# A minibinder against a gamma carbonic anhydrase family protein

The surface covered by the binder had three parts: loops rich in alanine and glycine, strands bearing aliphatic side chains and lysines, and a largely polar stretch of helix. It belonged to a bacterial gamma carbonic anhydrase family protein, and the binder was a helical miniprotein of 73 residues. Binding was never measured, and every structure and outcome here is a computed prediction.

Target sequence: MLYQVGDKRPSVADHVFIAPSADVIGDVRIANDVSIWFNVTLRGDDHYIEIGEGSNIQDNTAVHVAHNYPTTIGRNVTIGHGAIIHGCIIEDHCLIAMGAIILNGAKIGAGSIIAAGAMVGEGKVIPPNSLVAGVPAKVIKEISQEQRDHLARGVDIYKKNIDLYQTLTPLQS

Starting binder: SDDKEFAKRLAEVMEEEGKEAARALLKKYLDENPEYAEDKEPILMMFDAGDMLAVLFVFDPKFDADKYESLLN

Computed backbone of the complex, before any changes:
């Protein structure tokens, strides 16, 4: 649910989905067409979290900040299940695959793909249009727009699911 | 071209023989090709995570992703 902490409270646009089991705490700024899925925690206490239009944050992902490190997530970003997004900059059109870890001060350049389970260390700067994998993460290859579009097709599906999930109804037991 | 033919073979083995056989083939190819020496572990990690199209794109940037995905359904 949405929580105020001190004077910090979420700012949520008109057309979004926030799952009942997600928690949105403090200075969290959510634009239109964003979807926040089940058991996600967005905690903007020590700094702000900003989530650009059309982005989706999938089940069990944790998004936090540090004192000098806000988290900014651009437009049309997919953040897969169980990721850890902590005090970093993720530019537009990135795919952060499931289980990836992105740490304080990292910057993920636009149109990049962080493969599942990759760990992007503190302060690391990933160029635009990069395929990134491994622990610690490494740029494997530059990728084309066509390849990015193919690997990151989920954005439109999640946008459509915003309307479907307005029908989400608890079942009585 | 060897990489392009390898991508095709890897996709075929994945479909016909399954993930364990495809992984063994991938590892062997990476072991035998020194240009992948520094990328071996991250490429195997992508494969193990199920990022098969991303793996195929490493070897063939023009791999027919639409055809491959239709075969998985």
């Amino acid at each position: 649910m949405l929580y105020q902490v001190g004077d910090k409270r979420p700012s949520v646009a008109d057309h979004v989905f926030i799952a009942p089991s997600a928690d949105v705490i403090g200075d969290v700024r959510i634009a239109n067409d964003v979807s926040i899925w089940f058991n996600v925690t967005l905690r903007g206490d020590d700094h702000y979290i900003e989530i650009g239009e059309g982005s989706n944050i999938q089940d069990n992902t944790a998004v936090h900040v540090a004192h000098n490190y806000p988290t900014t997530i651009g437009r049309n970003v997919t953040i897969g299940h169980g990721a850890i997004i902590h005090g970093c900059i993720i530019e537009d059109h990135c795919l952060i695959a499931m289980g990836a870890i992105i740490l304080n001060g990292a910057k993920i350049g636009a149109g990049s793909i962080i493969a599942a389970g990759a760990m992007v260390g503190e302060g690391k700067v990933i160029p635009p249009n990069s395929l990134v994998a491994g622990v610690p993460a490494k740029v494997i290859k530059e990728i084309s727009q066509e390849q990015r579009d193919h690997l990151a097709r989920g954005v439109d599906i999640y946008k459509k699911n915003i309307d479907l999930y307005q029908t989400l109804t608890p079942l009585q037991s | 071209s060897d990489d392009k033919e390898f991508a095709k073979r890897l996709a075929e083995v994945m479909e016909e023989e399954g993930k364990e056989a495809a992984r063994a083939l991938l590892k062997k190819y990476l072991d035998e090709n020194p240009e992948y020496a520094e990328d071996k572990e991250p490429i195997l990690m992508m494969f193990d995570a199920g990022d098969m199209l991303a793996v195929l794109f490493v070897f063939d940037p023009k791999f027919d992703a639409d055809k491959y995905e239709s075969l998985l359904n």

At the start, binder helix 3 lay across the target's loops and strands, from A115 and G117 to K138 and I140. Helix 4 reached target L131, K141 and Q147, while helix 5 met target H150 and R153. Each trial was made from, and compared with, the best design so far, called the parent sequence.

## The target helix and the glycine loops

The first trial changed L to R at position 53 in binder helix 4, where the leucine only grazed target H150 and L151. The variant ranked lower and was dropped. It could not be placed reliably on the target, so there were no new contacts to interpret. The leucine may have supported local hydrophobic packing that a long, charged side chain disturbed.

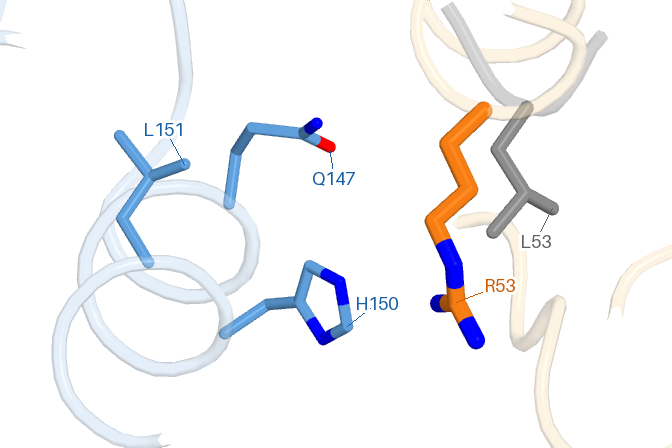
L to R at binder position 53, with the old side chain in gray, the new one in orange, and target Q147, H150 and L151 in blue. Each close-up shows one of several predicted models, with close polar atoms joined by dashes; the description keeps to bonds found in a majority of the models.

Trial 2 changed M to H at position 45 in helix 3. The methionine lay against target G117, G134 and V135. This was a predicted gain, and H45 entered the parent sequence. Histidine touched the same residues, while binder A49 came against target A116, binder K62 met target E146, and binder D66 hydrogen-bonded to target H150. Binder M46 lost target L131. Glycines leave their backbone exposed, and a flat ring may have suited that surface better than a flexible chain.

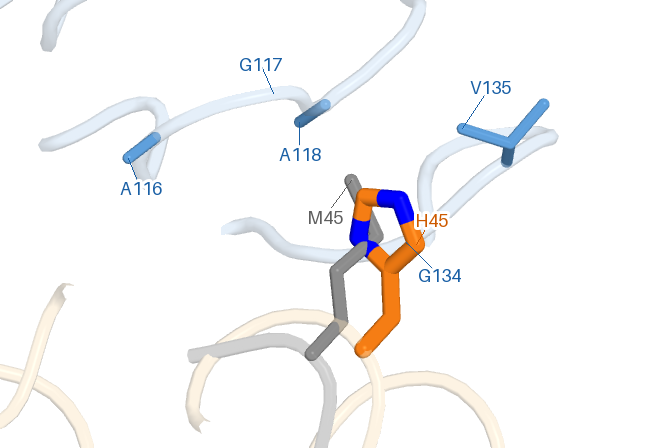
M to H at binder position 45, beside target G117, G134 and V135.

Trial 3 changed H to Q at position 45, replacing the ring that rested on those glycines and the valine. It scored far below the parent sequence, so histidine stayed. Glutamine formed a hydrogen bond to the backbone of target V135, and binder P42 gained contact with target K138, but the packing at position 45 was gone. Since methionine and histidine had both covered this patch, coverage probably mattered more than an added polar bond.

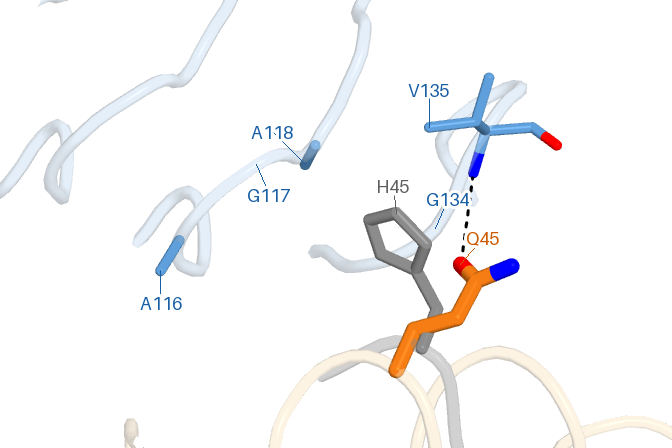
H to Q at binder position 45, with target G117, G134 and V135 nearby.

## The strand lysines and the target helix

Trial 4 combined E to D at position 38, V to A at position 58 and P to A at position 61. Binder E38 had made a salt bridge and a backbone hydrogen bond with target K138. Binder V58 had rested on target I140 and bonded through its backbone to K141, while the backbone of binder P61 bonded to target S144.

The combination was a predicted loss and was set aside. D38 kept only the backbone bond, and both alanines made no more than glancing contact. Binder F57 and F63 picked up contacts, but helix 5 lost its hold on target H150 and R153. Shorter side chains plausibly cost reach and packing, although no single edit could be blamed.

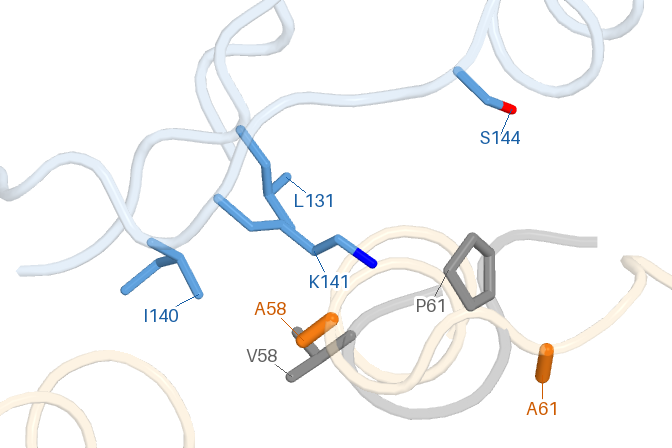
V to A at binder position 58 and P to A at position 61, with target L131, I140, K141 and S144.

In trial 5 the edit was F to W at position 57, whose phenyl ring leaned on target Q147. It was predicted to be tolerated, ranking about level, and the parent sequence kept phenylalanine. Tryptophan reached target I113 and H150 as well as Q147, while binder D66 lost its hydrogen bond to H150. There seemed to be room for a larger ring, but no net reward for filling it.

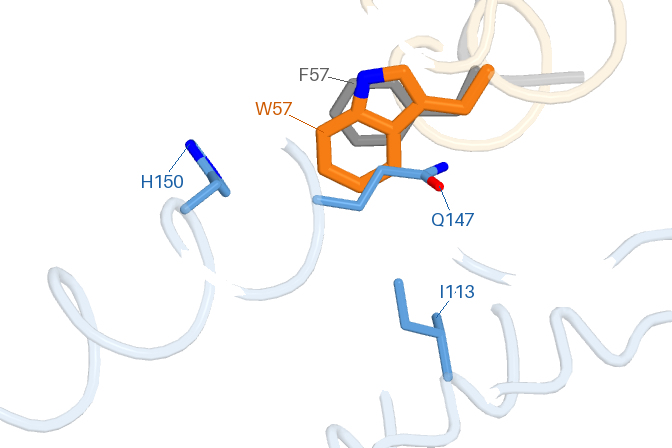
F to W at binder position 57, among target I113, Q147 and H150.

Trial 6 changed S to A at position 70, a helix 5 residue with no persistent contact with the target. The ranking was essentially unchanged, and serine was retained. Alanine did not engage the target either, which probably explained the indifference.

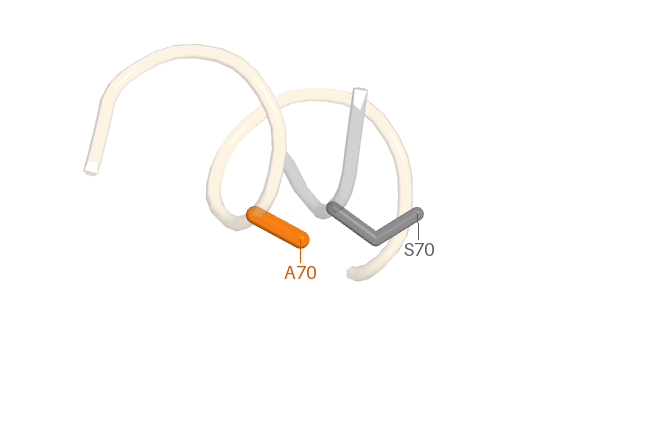
S to A at binder position 70, with no target residue near enough to be drawn.

## The alanine-rich patch

Trial 7 changed A to Y at position 49 in helix 3, where the methyl group sat against target A116. The predicted loss was large, and the edit was discarded. No dependable arrangement of the complex emerged. Alanine against alanine implies a close approach, which likely left too little space for a tyrosine ring.

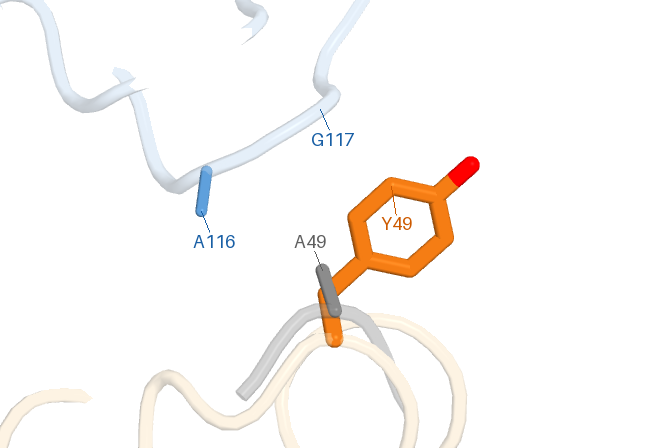
A to Y at binder position 49, next to target A116 and G117.

Trial 8 changed D to Y at position 51, in the loop after helix 3. The aspartate touched target A116 and hydrogen-bonded to its backbone. This variant ranked far lower and was not kept. Its position on the target was uncertain. A short carboxylate is well suited to accepting a bond from a backbone amide, and tyrosine presumably could not reproduce that geometry in the same space.

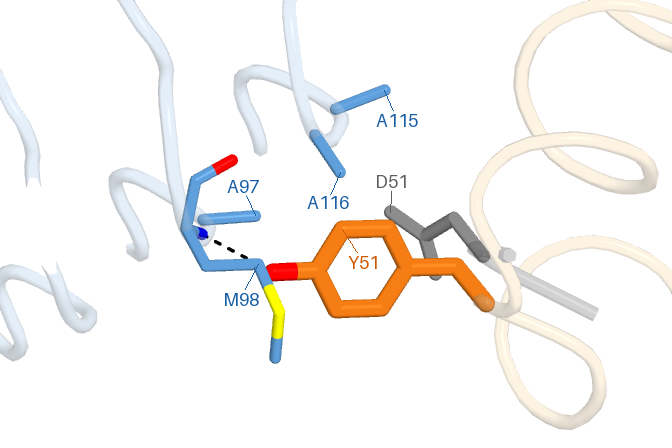
D to Y at binder position 51, near target A97, M98, A115 and A116.

The edit in trial 9 was M to F at position 46, where the methionine spanned target A115 and A133. It was predicted to be severely damaging, and methionine remained. The variant had no well-defined binding mode. Methionine can bend to fit a shallow surface, whereas a rigid, wider ring may have held helix 3 away from it.

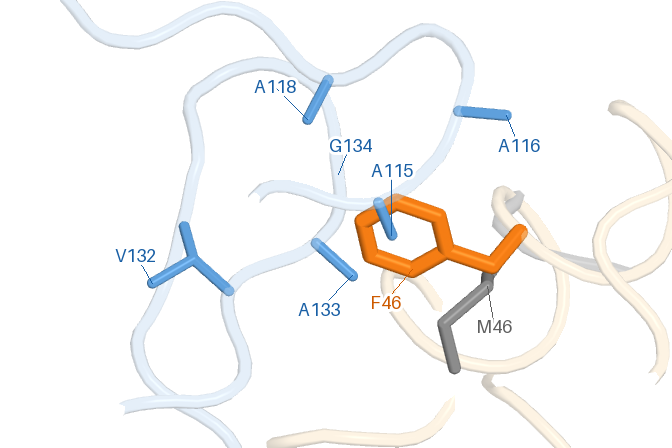
M to F at binder position 46, overlaid on the earlier design's pose, with target A115, A133 and their neighbours.

Trial 10 brought together D to N at position 51, F to Y at position 57 and A to L at position 65. The old residues had contacted target A116, Q147 and H150, respectively. The set scored far below the parent sequence and was dropped. With no trustworthy placement, the contacts could not apportion the loss. Removal of the carboxylate was one suspect, given trial 8, but the added hydroxyl or the bulkier leucine could also have contributed.

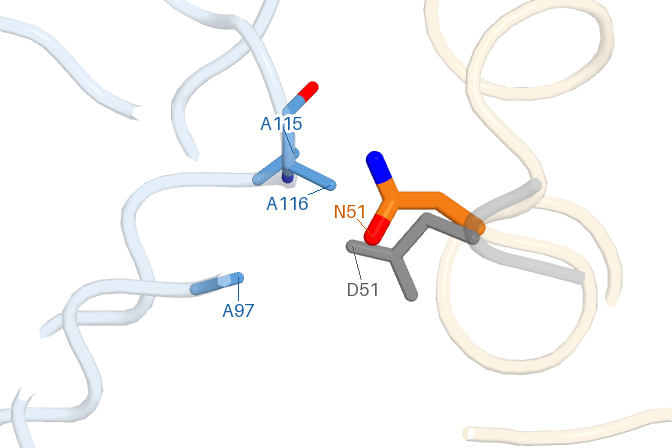
D to N at binder position 51, beside target A97, A115 and A116.

Trial 11 changed P to K at position 42 in helix 3, where proline nestled against target A133 and I140. A large predicted loss followed, leaving the parent sequence as it was. The prediction did not settle on a credible complex. Lysine probably brought too much length and charge to a snug, nonpolar site close to target K138.

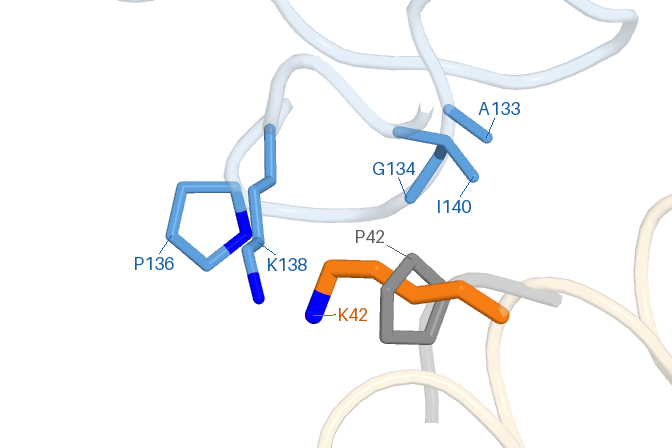
P to K at binder position 42, facing target A133, K138 and I140.

Trial 12 combined M to I at position 46, L to S at position 53 and K to H at position 62. The methionine had covered target A115 and A133, the leucine had brushed target H150, and the lysine had lain against target E146.

The variant ranked lower and was not carried forward. Isoleucine kept both alanine contacts and histidine added a hydrogen bond to target E146, but serine made no lasting contact and binder H45 lost target G134. A branched residue might have nudged helix 3, or the leucine might have been missed, as in trial 1. The trial could not separate these possibilities.

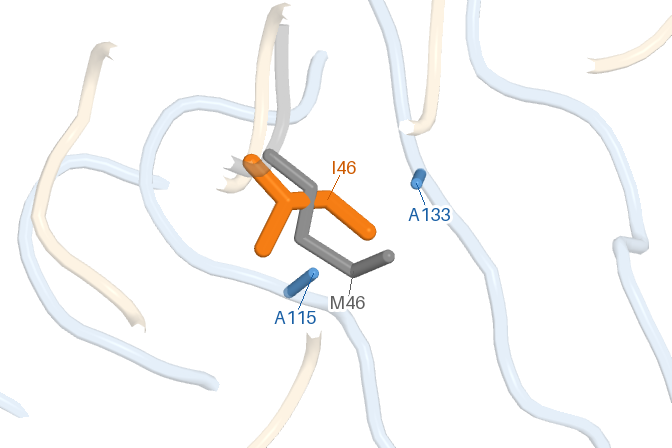
M to I at binder position 46, against target A115 and A133.

## Along the strands, from K141 to A133

Trial 13 changed P to D at position 61, in the loop after helix 4, where the proline's backbone bonded to target S144. The edit was predicted to be advantageous and joined the parent sequence. Aspartate preserved that bond and added a salt bridge to target K141. Binder F57 gained contact with target I113 and a backbone bond to K141, while binder D66 lost its bond to target H150. Pairing with the lysine was the likely benefit, something neither proline nor the alanine of trial 4 could offer.

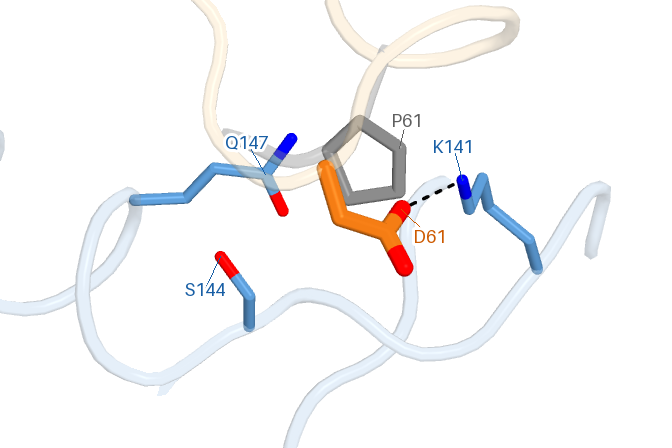
P to D at binder position 61, with target K141, S144 and Q147.

Trial 14 changed M to Y at position 46, where methionine still rested on target A115 and A133. It ranked far lower than the updated parent sequence and was rejected. No reliable docking geometry was obtained. Together with the phenylalanine result, this suggested that aromatic bulk did not fit here, with or without a hydroxyl.

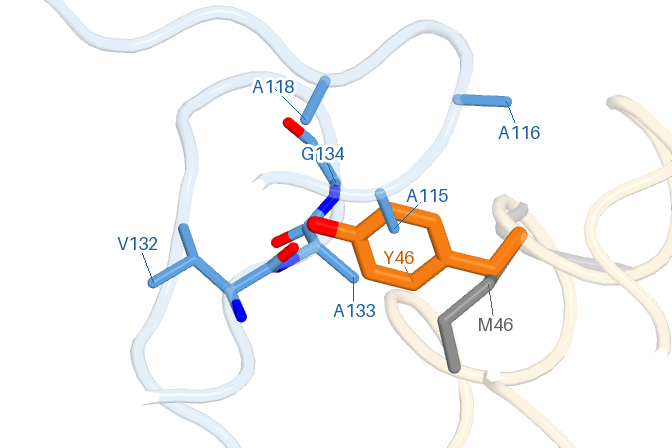
M to Y at binder position 46, superimposed on the earlier design's pose, near target A115, A133 and G134.

Trial 15 combined K to P at position 19, P to A at position 42 and A to N at position 49. The lysine, in helix 2, had no regular partner on the target. The proline had touched target A133 and I140, and the alanine target A116.

The variant scored above the parent sequence, and all three edits were kept. P19 stayed out of the interface, A42 lay against target A133 and K138, and N49 retained target A116. Binder M46 exchanged target A115 for L131 and I140. Helix 3 may have seated itself more favorably on the strands, but none of the edits was tested alone.

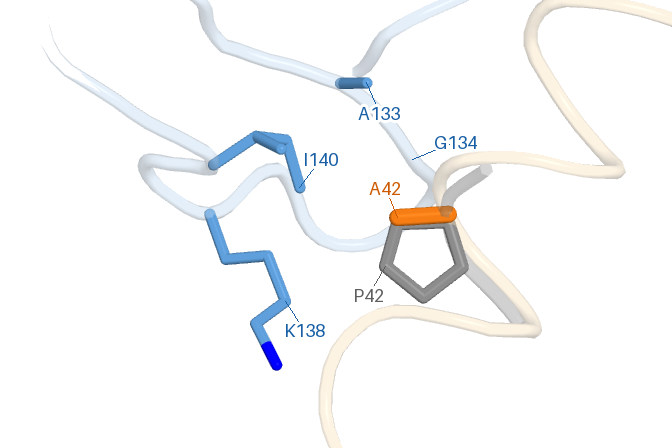
P to A at binder position 42, beside target A133, G134, K138 and I140.

## The interface as a whole

The design from trial 15 was the best overall. It carried P19, A42, H45, N49 and D61, ranked far higher than the starting binder, and had a confidently predicted interface.

Final binder: SDDKEFAKRLAEVMEEEGPEAARALLKKYLDENPEYAEDKEAILHMFDNGDMLAVLFVFDDKFDADKYESLLN

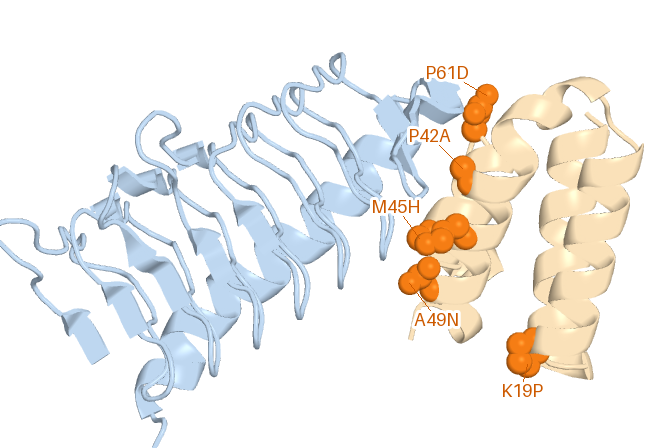
The final complex, with the target in pale blue, the binder in pale orange, and side chains that differ from the start as orange spheres.

The predictions favored a close fit between binder helix 3 and the target's small residues. That meant histidine at position 45 over target G117 and G134, and flexible methionine at 46 against target L131, A133 and I140. Compact residues suited the flanks: alanine or proline at 42, and alanine or asparagine at 49. Just beyond the helix, aspartate was preferred at 51, bonded to the backbone of target A116.

Around this core, the favored design paired binder D39 and D61 with target K138 and K141. It kept leucine at 53 and valine at 58, with backbone bonds from positions 57 and 58 to target K141, and either phenylalanine or tryptophan served at 57. The predictions argued against aromatic rings at 46, tyrosine at 49 or 51, lysine at 42, arginine at 53, and a glutamine at 45 that traded surface coverage for a hydrogen bond.